# Side-chain swaps in a minibinder against an Oscillospiraceae thioesterase

A phenylalanine flanked by arginines marked this site on the target, a thioesterase superfamily protein from Oscillospiraceae. It sat on a helix, beside strands bearing small nonpolar and polar residues and a charged loop.

Target sequence: MEQENRSYTATEEVTPEKTAKAVGSGELEVYATPAMLALMEQAAAACLAPLLKEGETSVGAQIGSTHLSPSPLGATVRATATLLSFDGRTARFAVTAEDDFGKIGEGEHTRAVVGAQRFLQRMREKKPL

The starting minibinder, 75 residues long, met this surface with its third and fourth helices.

Starting sequence: QSERQIRLVIDAVEESDLLPSEKREAKRLLRKLARLGGFASEMQVMIALFFVEDGAGKELINFLEILVEHREAQQ

Predicted structure:
């Protein structure tokens, strides 16, 4: 029996705040690579969220993507995360992004399920080197 | 330092209640990860330690396999 993988698509418009110029990742008024990565992660987190239990959240362990094509100010962009595997603690995703002209990004993303309160407490207990 | 992070997680695995087979496989993967440059981030170390604390041996092994795979792709 063939089964389709679970997926989720997050959508946004390229507003001035999401340009490379605005986020400081470049000088041009074009959709920022970090903004595309953020939308991809948003899609993956949303994809996974219904599978989590009370008190759980997911955190990104790795994301890698290629920004294939630029998008102008005012463009609509869509990131799709497709769940490739999930063992209850680690989720692997394929991530893609597109605008109205075609694919603008693709890559992979790994998320881990953690207890939200324990994660924040452990973060606050970090010691400087 | 990536070497210190690997030792930290190995020590946690050894002191844990994981199954002996899980400890052996996790340590094998941790040593392989070390040869490939270690954990890419403190985030990955924290996640691994949480899996150890939770007794999630199979899930730890799967996570370490994914980290090794990512390192191998960077070679």
């Amino acid at each position: 029996m063939e089964q389709e993988n679970r997926s989720y698509t997050a959508t946004e418009e390229v507003t001035p705040e999401k340009t490379a110029k605005a986020v400081g990742s470049g000088e041009l008024e074009v959709y920022a690579t970090p903004a595309m990565l953020a939308l991809m992660e948003q899609a993956a987190a949303a994809c996974l969220a219904p599978l989590l239990k009370e008190g759980e959240t997911s955190v990104g362990a790795q994301i890698g993507s290629t920004h294939l094509s630029p998008s102008p100010l005012g463009a609509t962009v869509r990131a799709t995360a497709t769940l490739l595997s999930f063992d209850g603690r680690t989720a692997r995703f394929a991530v893609t992004a597109e605008d109205d002209f075609g694919k603008i990004g693709e890559g992979e993303h790994t998320r881990a399920v953690v207890g939200a309160q324990r994660f924040l407490q452990r973060m606050r207990e970090k010691k400087p080197l | 330092q990536s070497e210190r992070q690997i030792r930290l997680v190995i020590d946690a695995v050894e002191e844990s209640d994981l199954l002996p087979s899980e400890k052996r496989e996790a340590k094998r993967l941790l040593r392989k990860l070390a040869r490939l440059g270690g954990f890419a981030s403190e985030m990955q170390v924290m996640i691994a330690l949480f899996f150890v604390e939770d007794g999630a041996g199979k899930e730890l092994i799967n996570f370490l396999e994914i980290l090794v795979e990512h390192r191998e792709a960077q070679q």

All structures here were predicted, and each binding outcome was computed from them rather than measured. Each step made one swap in the best design so far.

## Step 1: F50Q

Binder F50, on helix 3, lay against the target's V114, R118, F119 and R122. When F50Q was introduced, predicted binding weakened. Glutamine kept V114 and R118 and hydrogen-bonded to the backbone of target G115, but lost F119 and R122. The new bond apparently could not replace the ring's packing, and F50 stayed.

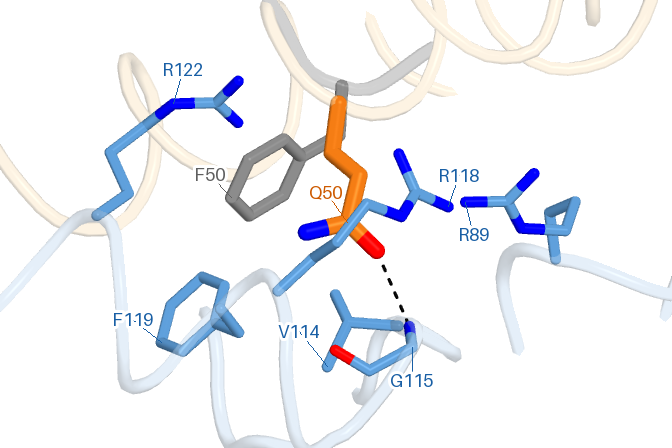
F50Q, with the old side chain in gray, the new one in orange and target residues including V114, G115, R118 and F119 in blue. In every panel, a dashed line is a polar contact in that particular model; some don't hold up in repeat predictions, and the text doesn't count them.

## Step 2: Q44H

Binder Q44, on helix 3, hydrogen-bonded to the backbone of target A61. Q44H helped predicted binding and was carried forward. Histidine kept that bond and also rested against A61, suggesting that a flat polar ring suited this strand. The gain came although binder I47 and F63 lost contact with A61, and binder H70 lost its hydrogen bond to target Q62.

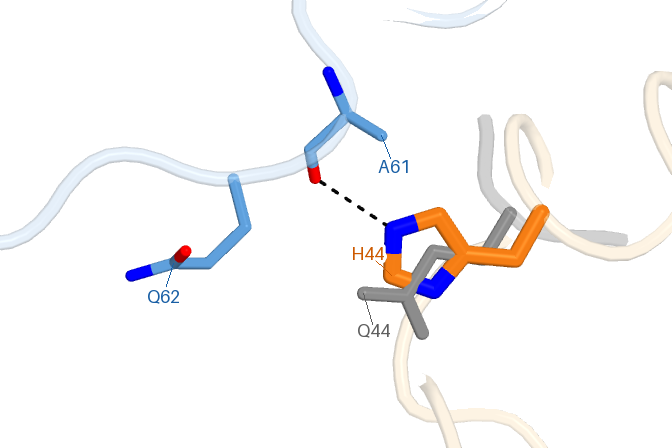
Q44H beside target A61 and Q62.

## Step 3: F50M

Methionine replaced the binder's F50 ring amid target V114, R118, F119 and R122. Modelled binding deteriorated versus the best design so far. M50 reached all the same residues, so the contacts alone did not explain the loss. A flexible chain may have filled the space less well than a rigid ring.

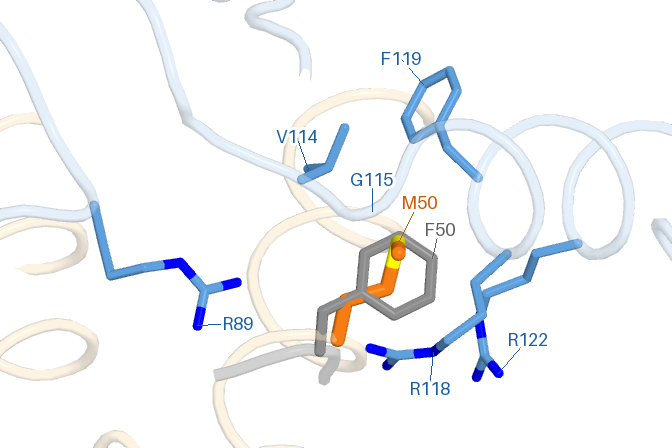
F50M among target V114, R118, F119 and R122.

## Step 4: I47T

Binder I47, on helix 3, leaned on target A112. The consequence of I47T was much worse computed binding. Threonine only grazed A112, and the shorter, more polar side chain probably left this nonpolar patch of strand poorly covered.

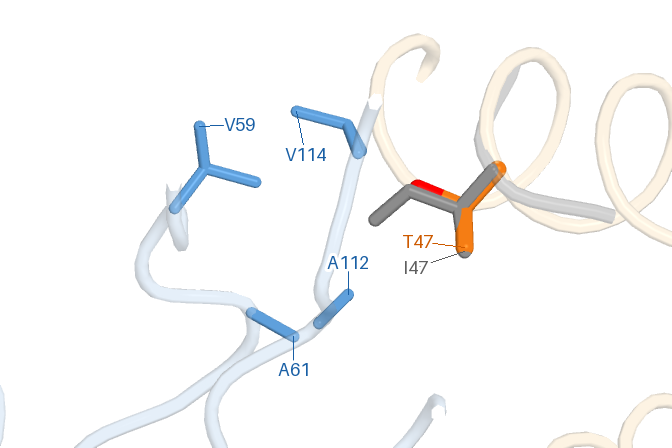
I47T with target V59, A61, A112 and V114.

## Step 5: M46Y

Binder M46, on helix 3, touched target F119 and R122. With M46Y, predicted binding fell sharply relative to the best design so far. Tyrosine kept F119 but met target M123 and K126 in place of R122. Binder F50 also lost R122, and binder E53 lost its salt bridge to target R118, so the bulky ring seemed to unsettle its neighbors.

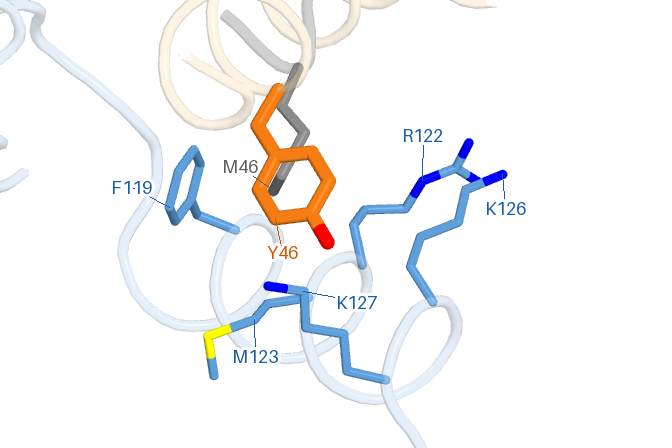
M46Y near target F119, R122, M123 and K126.

## Step 6: F51I

Binder F51, on helix 3, rested against R89 in the target's loop. When F51I was introduced, modelled binding weakened. Isoleucine found no lasting contact with the target, probably because it lacked the reach and flat face that let phenylalanine lie along an arginine.

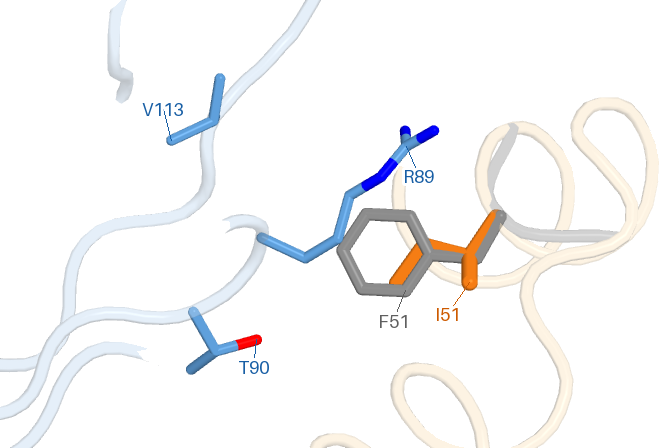
F51I alongside target R89, T90 and V113.

## Step 7: A56G

Binder A56, in the loop between helices 3 and 4, only brushed target R89. A56G hurt predicted binding badly. Glycine made no stable contact, binder M46 lost target R122, and the salt bridge from binder E53 to target R118 disappeared. Alanine may have mattered by restraining the loop, which glycine would leave more flexible.

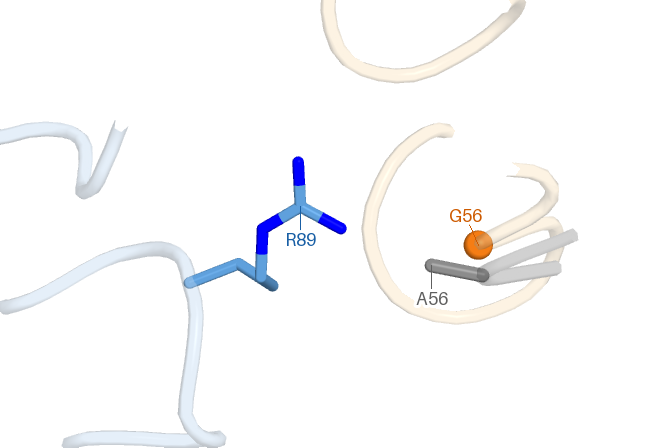
A56G next to target R89.

## Step 8: E53K

E53K reversed a charge on binder helix 3, where glutamate formed salt bridges with target R118 and R122. Computed binding deteriorated severely versus the best design so far. The binder could not be placed reliably, leaving no new contacts to interpret. Repulsion between lysine and the arginines was the likely cause.

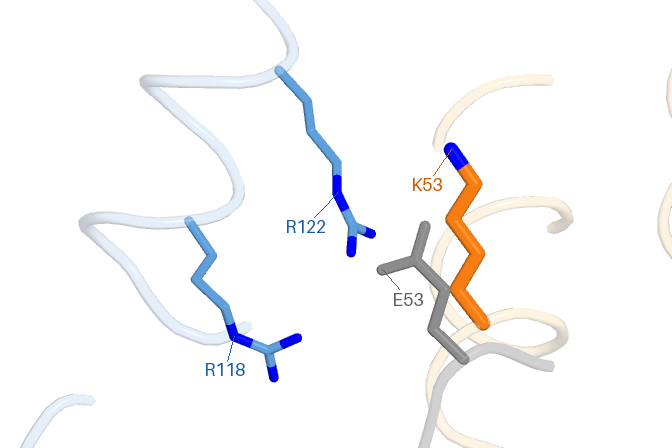
E53K with target R118 and R122.

## Step 9: F50S

F50S removed the binder ring that met target V114, R118, F119 and R122. The consequence was far worse predicted binding. Serine hydrogen-bonded to target R89 but kept none of the ring's contacts, presumably being too small and polar to fill its place.

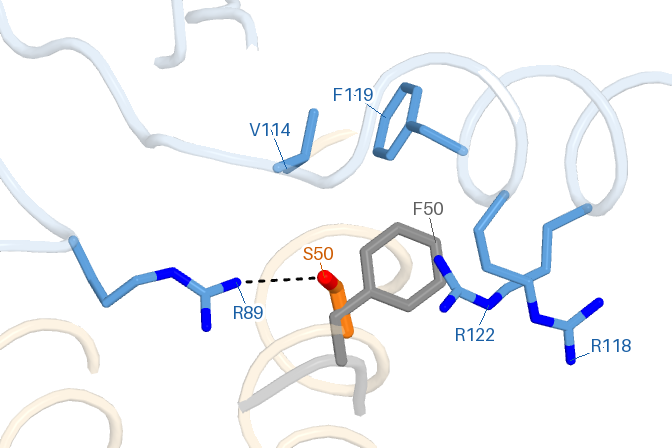
F50S among target R89, V114, R118, F119 and R122.

## Step 10: E59D

Binder E59, on helix 4, lay against target D87 and R89. For E59D, modelled binding dropped steeply relative to the best design so far, and no trustworthy arrangement of the complex emerged. Aspartate kept the charge but was one carbon shorter, which pointed to reach or its lower helix preference as possible causes.

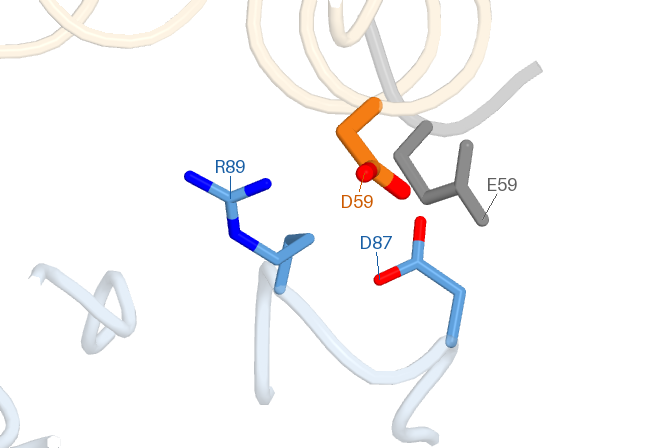
E59D beside target D87 and R89.

## Step 11: M46E

Binder M46 offered a nonpolar chain to target F119 and R122. When M46E was introduced, predicted binding weakened greatly. Glutamate still touched F119 and formed a salt bridge with R122, while binder F50 lost contact with that arginine. Placing a charge against F119 may have been costly, and, as with M46Y, the disturbed F50 packing may have contributed.

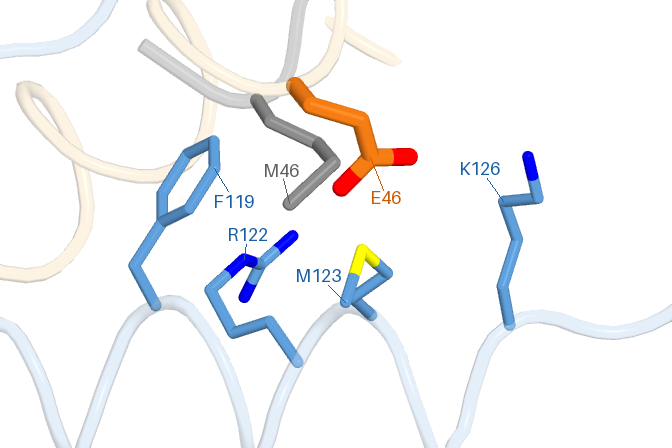
M46E near target F119, R122, M123 and K126.

## Step 12: H70L

Binder H70, on helix 4, touched target Q62, though without the hydrogen bond it had made at the start. H70L helped computed binding and was carried forward with Q44H. Leucine also lay against Q62, and no other contacts changed to explain the gain. It may have fitted more snugly or stabilized the helix.

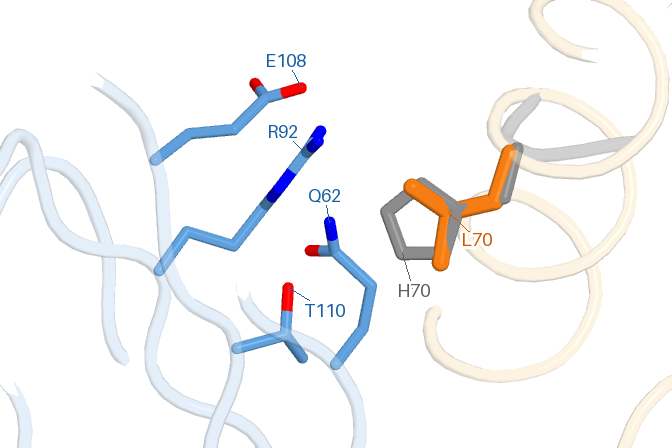
H70L with target Q62, R92, E108 and T110.

## Step 13: I66Y

Binder I66, on helix 4, sat against target T90 and R92. With I66Y, predicted binding deteriorated sharply versus the best design so far, now Q44H/H70L. Tyrosine lost T90, touched target R92 and T110, and hydrogen-bonded to target Q62 and T110. Farther away, binder M43 lost target V59 and binder F50 lost target R122, suggesting that the larger ring shifted the binder at a cost the new bonds could not repay.

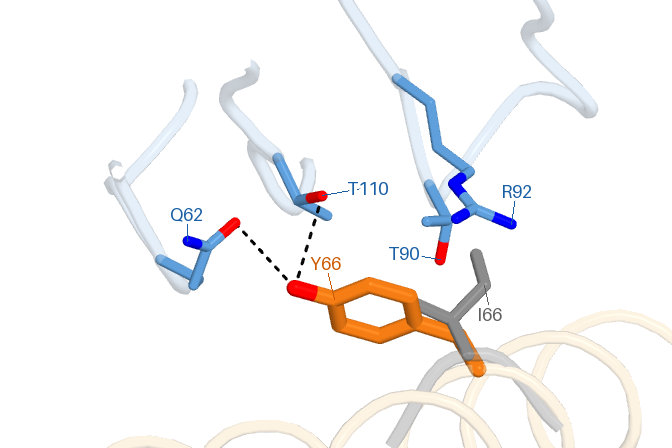
I66Y among target Q62, T90, R92 and T110.

## Step 14: F50L

F50L put a branched nonpolar chain where the binder's ring touched target V114, R118, F119 and R122. The result was much worse modelled binding. Leucine kept all those partners except R122. Together with F50M, this implied that the position depended on the ring's shape and reach as well as its nonpolar character.

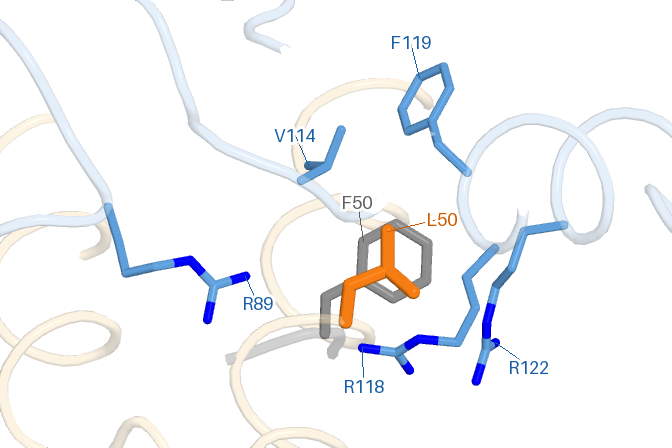
F50L beside target V114, R118, F119 and R122.

## Step 15: F50R

Arginine replaced binder F50, whose partners were V114 and F119 and the target's own arginines, R118 and R122. Relative to the best design so far, predicted binding fell steeply. The complex was too uncertain to yield contacts, plausibly because a positive charge had entered an already positive patch.

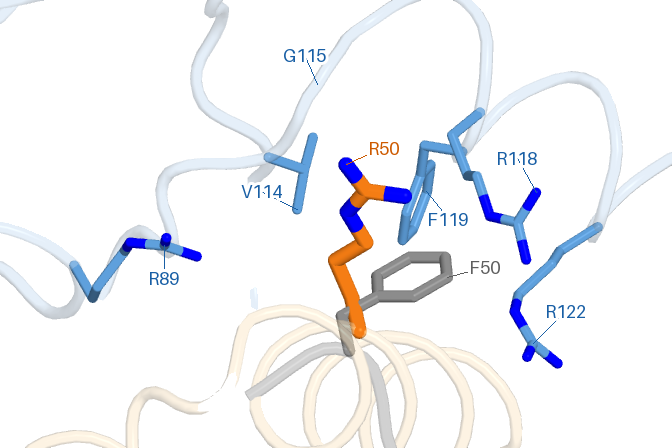
F50R with target R89, V114, R118, F119 and R122.

## Step 16: I47L

Binder I47 still rested on target A112. When I47L was introduced, computed binding was essentially unchanged, and isoleucine was retained. Leucine kept the A112 contact, although binder M43 lost target V59. Set beside I47T, this suggested that nonpolar bulk mattered more here than exact branching.

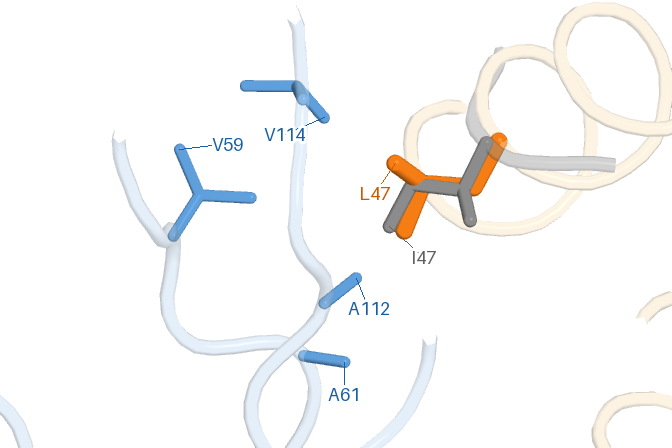
I47L near target V59, A61, A112 and V114.

## The final design: Q44H/H70L

The best design overall carried Q44H/H70L. Its predicted binding was far better than that of the starting design, and its interface was modelled with confidence.

Final sequence: QSERQIRLVIDAVEESDLLPSEKREAKRLLRKLARLGGFASEMHVMIALFFVEDGAGKELINFLEILVELREAQQ

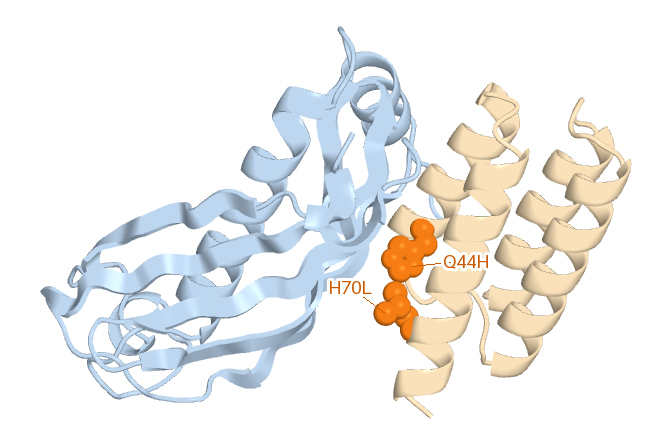
The final complex, with the target in pale blue, the binder in pale orange and the Q44H/H70L side chains as orange spheres.

## What the predictions favored

Against the target's helix, the predictions favored nonpolar packing bordered by acidic residues. Binder F50, lying on target V114, R118, F119 and R122, outperformed every replacement tried, though none was aromatic. Binder M46 suited target F119 better than a bulky ring or an acid did. Binder E53 paired with target R118 and R122 and did not tolerate charge reversal.

Along the target's strands, they favored histidine at binder position 44 for target A61, isoleucine or leucine at 47 for target A112, isoleucine over tyrosine at 66 for target T90 and R92, and leucine at 70 for target Q62. Near the target's D87 and R89, they favored the binder's aromatic F51, full-length E59 and alanine over glycine at 56. Binder E42, M43, D54, N62 and E69 also made contacts, but their importance went untested.

The changes to avoid, by these predictions, were positive charges facing the target's arginines, smaller side chains at the packing positions, glycine in the connecting loop, and new hydrogen bonds or salt bridges gained at the expense of the packing around binder F50.